The binder covers a face of the bacterial cold shock protein CspA where phenylalanines and a histidine lie exposed on the strands, bordered by lysines that sit mostly in loops.

Target sequence: METGTVKFFNAQKGFGFITPDAGGKDLFVHISQVRGGAPLQDNQRVQYQSQQGKKGPEAANVSPV

The binder is an antibody Fv with a heavy chain (HC) and a light chain (LC), each numbered sequentially rather than by an antibody scheme.

Starting design: VH: QVQLQESGPGLVKPSQTLSLTCSFSGFSLTDDDASVGWIRQPSGKGLEWLAHIDSEDEKYYNPSLKSRLTISKDTSKNQVSLKITSVTAADTAVYFCARGDEYTNTFASWGQGTLVTVSS VL: DIQMTQSTSSLSASVGDRVTITCRASQSVIIVLNWYQQKPGKAVKLLIYWTDNLESGVPSRFSGSGSGTDYTLTISSLQQEDFATYFCQQGKSEPLTFGQGTKLEIK

Modelled complex:
Amino acid sequence: METGTVKFFNAQKGFGFITPDAGGKDLFVHISQVRGGAPLQDNQRVQYQSQQGKKGPEAANVSPV
Amino acid sequence: QVQLQESGPGLVKPSQTLSLTCSFSGFSLTDDDASVGWIRQPSGKGLEWLAHIDSEDEKYYNPSLKSRLTISKDTSKNQVSLKITSVTAADTAVYFCARGDEYTNTFASWGQGTLVTVSS
Amino acid sequence: DIQMTQSTSSLSASVGDRVTITCRASQSVIIVLNWYQQKPGKAVKLLIYWTDNLESGVPSRFSGSGSGTDYTLTISSLQQEDFATYFCQQGKSEPLTFGQGTKLEIK
Repeated sequence: METGTVKFFNAQKGFGFITPDAGGKDLFVHISQVRGGAPLQDNQRVQYQSQQGKKGPEAANVSPV
Repeated sequence: QVQLQESGPGLVKPSQTLSLTCSFSGFSLTDDDASVGWIRQPSGKGLEWLAHIDSEDEKYYNPSLKSRLTISKDTSKNQVSLKITSVTAADTAVYFCARGDEYTNTFASWGQGTLVTVSS
Repeated sequence: DIQMTQSTSSLSASVGDRVTITCRASQSVIIVLNWYQQKPGKAVKLLIYWTDNLESGVPSRFSGSGSGTDYTLTISSLQQEDFATYFCQQGKSEPLTFGQGTKLEIK
């Protein structure tokens, strides 16, 4: 599990981006990958698994830390 | 392979309605994350976004053209249409359709464009 | 509305040069910034999405960087086929907006 910070989250459209603590590219996150199904908040600390999605780099299995 | 092709009238007289159709293949507007947008380019000028429509039938319009624009889709035909009412010479441009991403509005595939001239 | 400004409308360079094209947003676009290439008679081509992600099939000499309001497209070693017009585009909020374009010409 990697850790990072939510850069922003658009609750209405159900997506956002996560900045990895380890550096590298910001990761797309869809709300379907958020455990519990609740929108993330800007600057929220999270843990996740990085993967290559069909849109580009993304985060999966996202939960608060 | 995603492919898009625009069709339009070529020549339209001022005050008439411009109708454009985007026919596409390689994706469907029943996908959760797809959209189709219209972008135009007047000769020697930049790109101007006009409208887009997503898989959930949400429609977005450039407010600079206000109520002159109507976008619609026919998912059974893989087509998206754009109408522009009350055209003037300022609407003369190459019109593109493009497949977008409904979240980040990234247009990964574009048609070749179709020229529309508004002239008496 | 978010205005996108490419301060350079035309840029001359030689094959092999390192070229940088800049784009400034009037408000933060928070990484949702894309770069496109346009050549006469060809479909517009996506090069870079989400600031720094290379689109599939685009040569690795293209790269993007930036944050907030300031973004760049870099071509590390210019090739003959790279002479084109380049546009930035923000996808953060409607109305979606493009920069005015930067035409890259052979010196």

Every structure and binding outcome here is a computational prediction, and none comes from an assay.

## HC D33→I

In CDR-H1, HC D33 lies against target K55 and forms a salt bridge with it. Might the D33→I mutant be expected to bind the target more poorly?

Yes, far poorer binding is expected. The mutant cannot be placed reliably on the target, so its contacts are unknown. Removing an acid beside a lysine-bearing loop is a plausible cause.

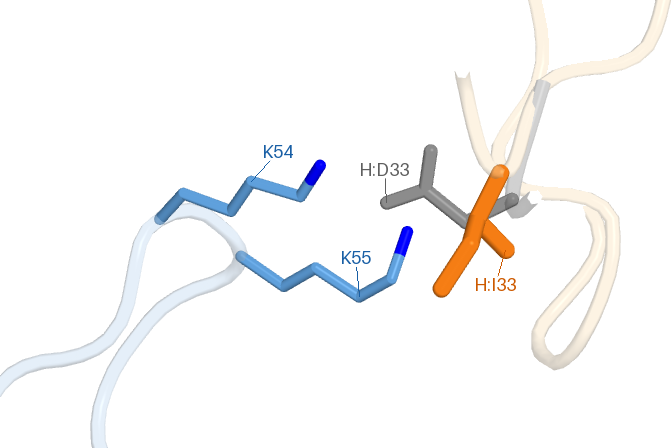
HC D33→I overlaid on the starting pose, with the old side chain in gray, the new one in orange, and target K54 and K55 in blue. The close-ups each come from a single predicted structure, whose polar contacts are dashed; the discussion ignores those that don't recur across predictions.

## HC T106→E

HC T106, in CDR-H3, makes no lasting contact with the target. How is predicted binding affected by T106→E?

Positively, and this becomes the best design so far. The glutamate forms a salt bridge with target K55, which loses its contacts with HC D33 and Y103 and meets LC Y49. HC T104 also gains contact with target F15. The new charge probably draws the lysine into a more favorable arrangement.

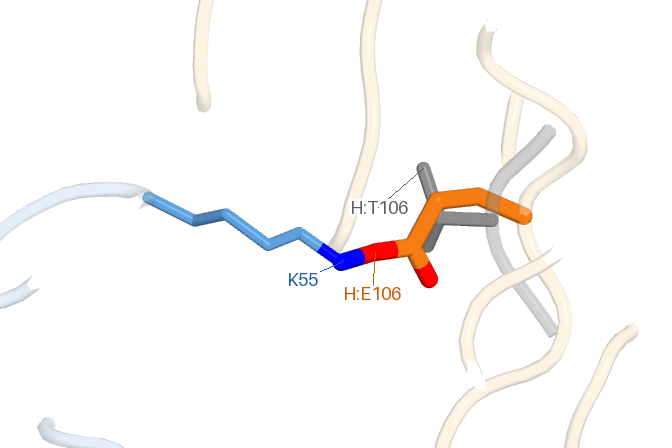
HC T106→E with target K55.

## HC T104→S

HC T104, in CDR-H3, rests on target F15 and F17. Is modelled binding impaired by T104→S?

Yes, severely. Serine only grazes target F15 and K55. It keeps threonine's hydroxyl but lacks the methyl group, which likely supplies close packing against the aromatic rings.

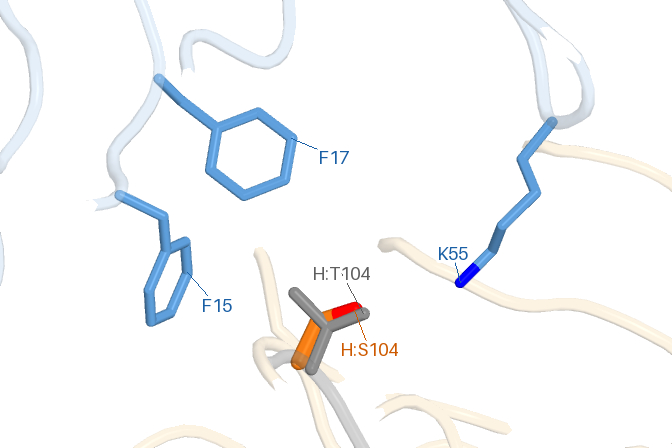
HC T104→S with target F15, F17 and K55.

## LC Y49→Q

The framework residue LC Y49 lies against target K55 and hydrogen-bonds to its backbone. How would Y49→Q change the binder's engagement with the target?

It is predicted to weaken engagement. Glutamine keeps the hydrogen bond but loses the packing. Target K55 also loses its salt bridge with HC E106, while gaining packing from HC D101. The tyrosine ring may help hold the flexible lysine in position.

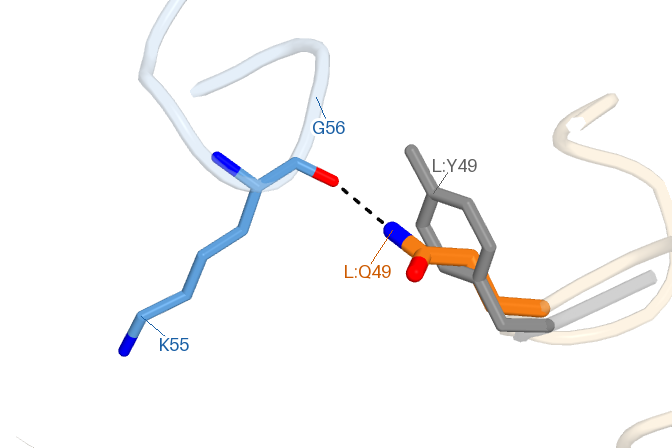
LC Y49→Q with target K55 and G56.

## LC I31→L

In CDR-L1, LC I31 touches target K7, F17 and D26. Might the I31→L mutant be expected to bind more poorly?

Yes, much poorer binding is expected. Leucine reaches target K7 and D26 but misses F17. Nearby, target K25 trades packing with LC D52 for a hydrogen bond with LC N53. Leucine and isoleucine differ only in branching, so shape seems to matter here, though the lost contact need not be the cause.

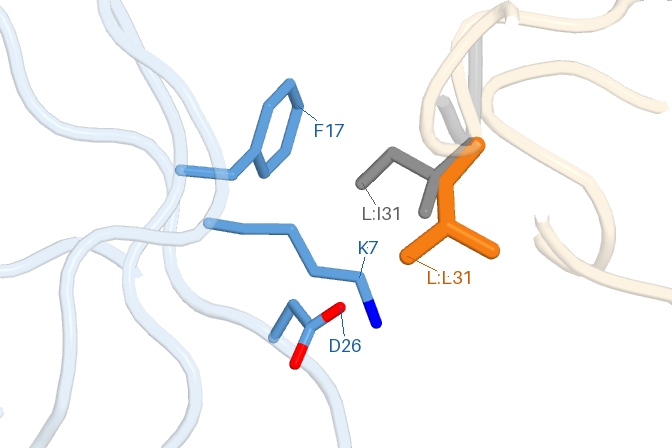
LC I31→L with target K7, F17 and D26.

## LC I31→D

The same isoleucine, lying against target K7, F17 and D26, now gives way to an acid. How is computed binding affected by LC I31→D?

Negatively. Aspartate forms a salt bridge with target K7 but sits close to the negative charge of target D26. LC I30 loses target K7, HC D33 loses a salt bridge with target K54, and target K25 shifts contacts as it does with leucine. The new charge pair may only partly offset the repulsion and lost packing.

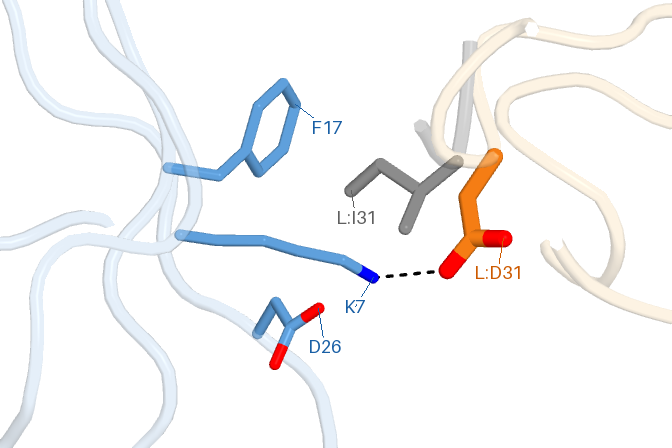
LC I31→D with target K7, F17 and D26.

## HC D101→T

In the best design so far, HC D101 of CDR-H3 forms a salt bridge with target K55. Is predicted binding impaired by D101→T?

Yes, greatly. Threonine touches the lysine but cannot pair with its charge, and the bridge from HC E106 disappears too. The two acids appear to work together, so removing one may cost both interactions.

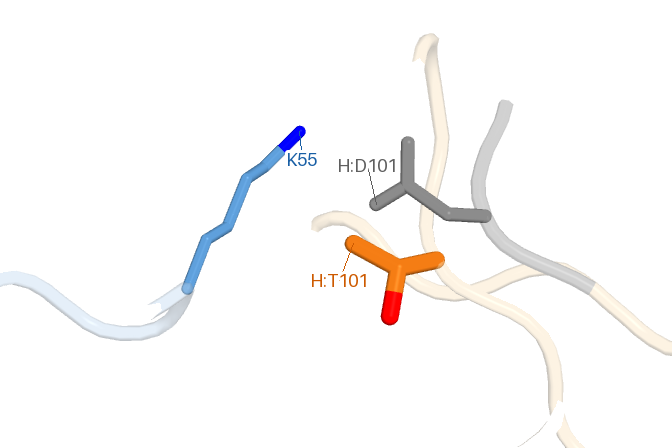
HC D101→T with target K55.

## HC E102→R

HC E102, next along CDR-H3, only brushes target K13. How would E102→R change the binder's engagement with the target?

It strengthens modelled engagement, and the mutation is carried forward alongside HC T106→E. Arginine makes the same marginal contact with target K13, so the contacts do not explain the gain.

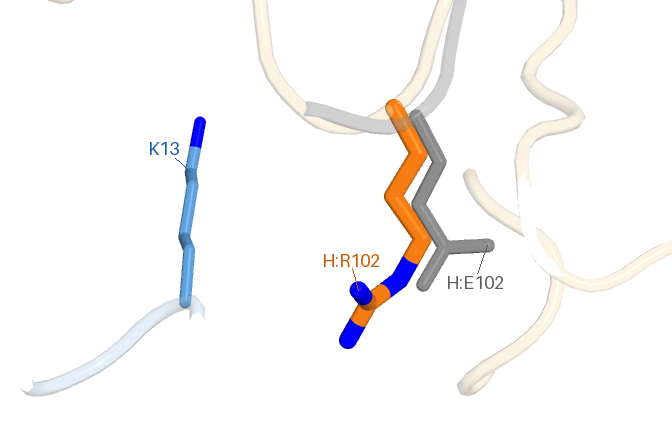
HC E102→R with target K13.

## LC D52→K

In CDR-L2, LC D52 lies against target K25 and shares a backbone hydrogen bond with it. Might the D52→K mutant be expected to bind less well?

Yes, poorer binding is expected. The new lysine hardly meets target K25, and the hydrogen bond is gone. Repulsion between the two positive side chains may separate the loops.

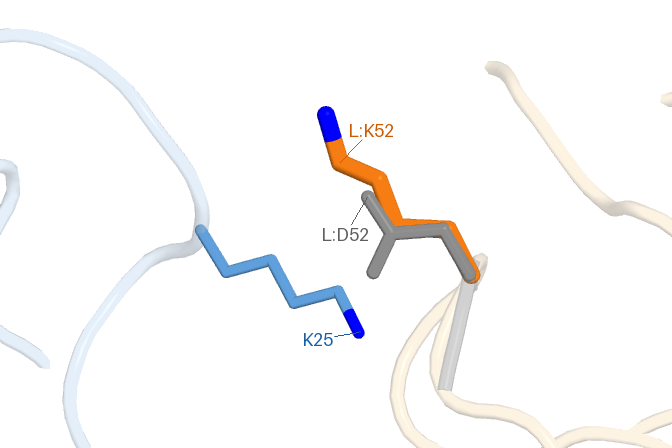
LC D52→K with target K25.

## HC D33→Y

In the best design so far, HC D33 pairs with the charge of target K54. How is predicted binding affected by D33→Y?

Negatively. Tyrosine gives up the salt bridge and settles against target F28. HC T104 also gains contact with that ring, and HC D101 packs against target K55. The added packing apparently does not make up for losing an acid near the lysine loop.

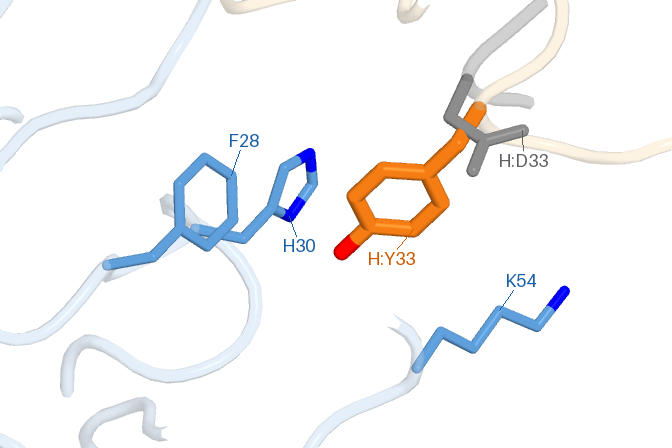
HC D33→Y with target F28, H30 and K54.

## LC D52→S

LC D52 still meets target K25 through packing and a backbone hydrogen bond. Is modelled binding impaired by D52→S?

No, it is roughly preserved, and the best design so far keeps its aspartate. Serine loses the packing but retains the hydrogen bond. Taken with the lysine mutant, this suggests that keeping that bond matters more than having a negative charge here.

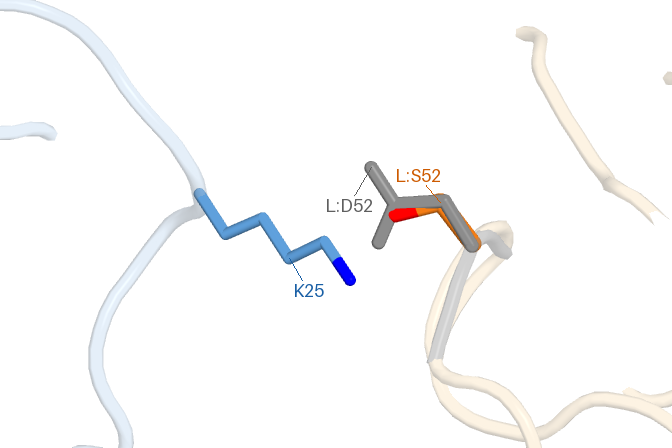
LC D52→S with target K25.

## HC T104→W

HC T104 sits against the rings of target F15 and F17. How would T104→W change the binder's engagement with the target?

It sharply weakens predicted engagement. Tryptophan contacts target F17, F28 and K55, while LC W50 leaves target F28 and K55 for F8 and F15. HC D101 loses its salt bridge with target K55. The large ring probably crowds its neighbors; since serine also fares badly, the site seems to need a closely matched size.

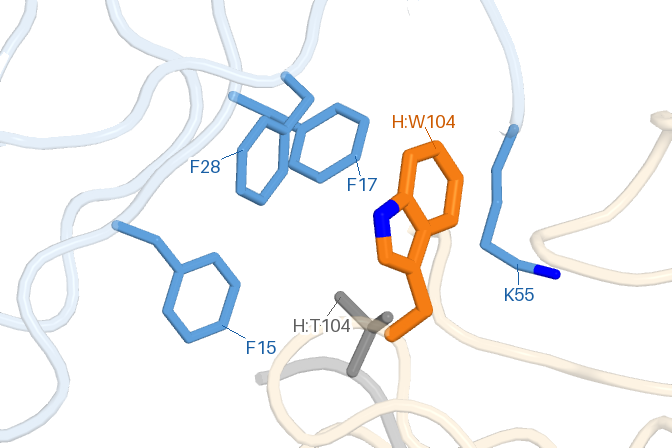
HC T104→W with target F15, F17, F28 and K55.

## LC I31→L with HC R102 present

LC I31 still touches target K7, F17 and D26 in the design carrying HC E102→R. Might the I31→L mutant be expected to bind more poorly in this setting?

Yes, far poorer binding is again expected. This time leucine keeps all three partners, so the contacts do not account for the drop. A subtler preference for isoleucine's branching near the backbone could fit both results.

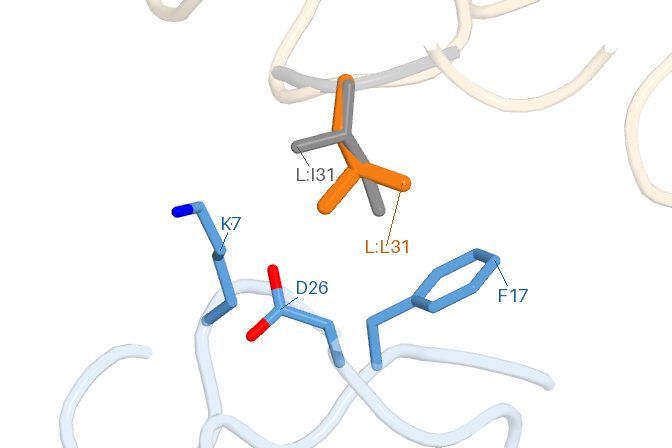
LC I31→L with target K7, F17 and D26.

## LC V32→L

LC V32, in CDR-L1, rests on target F8. How is computed binding affected by V32→L?

Positively, and the mutation joins the best design so far. Leucine spans target F8 and F17, and HC T104 gains target F28, although LC I31 loses target D26. The longer nonpolar side chain likely covers the aromatic patch more fully.

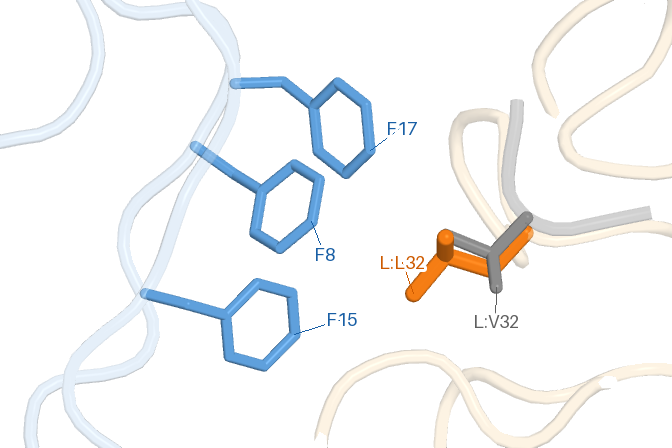
LC V32→L with target F8, F15 and F17.

## LC E94→D

In CDR-L3, LC E94 forms a salt bridge with target K13. Is predicted binding impaired by E94→D?

No, it stays about the same, and glutamate is retained. The shorter aspartate has no persistent contact with the target, which suggests that this salt bridge contributes little.

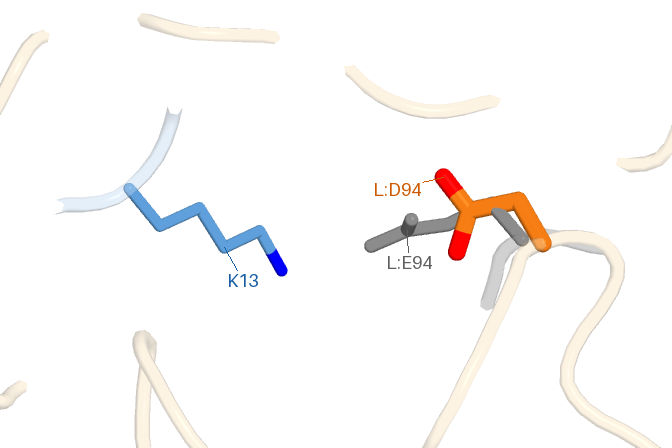
LC E94→D with target K13.

## The design and its interface

The best design overall carries HC E102→R/T106→E and LC V32→L. It is predicted to bind far better than the starting design, and its interface is modelled with confidence.

Final design: VH: QVQLQESGPGLVKPSQTLSLTCSFSGFSLTDDDASVGWIRQPSGKGLEWLAHIDSEDEKYYNPSLKSRLTISKDTSKNQVSLKITSVTAADTAVYFCARGDRYTNEFASWGQGTLVTVSS VL: DIQMTQSTSSLSASVGDRVTITCRASQSVIILLNWYQQKPGKAVKLLIYWTDNLESGVPSRFSGSGSGTDYTLTISSLQQEDFATYFCQQGKSEPLTFGQGTKLEIK

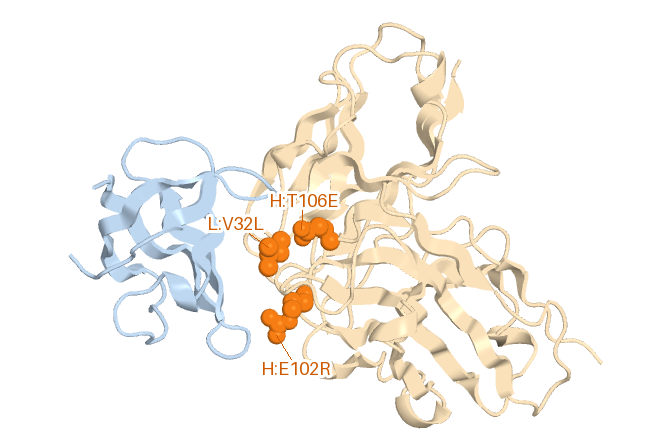
The final complex, with CspA in pale blue, the binder in pale orange, and the side chains of HC E102→R/T106→E and LC V32→L as orange spheres.

Over the target's aromatic patch, the predictions favor closely fitted side chains: threonine at HC 104, isoleucine at LC 31 and leucine at LC 32. HC Y103, LC I30 and LC W50 also cover this patch, with the tyrosine hydrogen-bonding to target H30, although no mutant tests them.

At the target's K54 and K55 loop, the predictions favor acids at HC 33, 101 and 106, supported by the ring of LC Y49. They also prefer arginine to glutamate at HC 102, for no evident structural reason. Other acidic positions are more forgiving, with LC 52 accepting serine and LC 94 accepting aspartate.

The changes to avoid, by these predictions, are shrinking or greatly enlarging HC T104, replacing LC I31 even with leucine, removing the ring of LC Y49, placing a positive charge opposite target K25, and taking away the acids that hold target K54 and K55.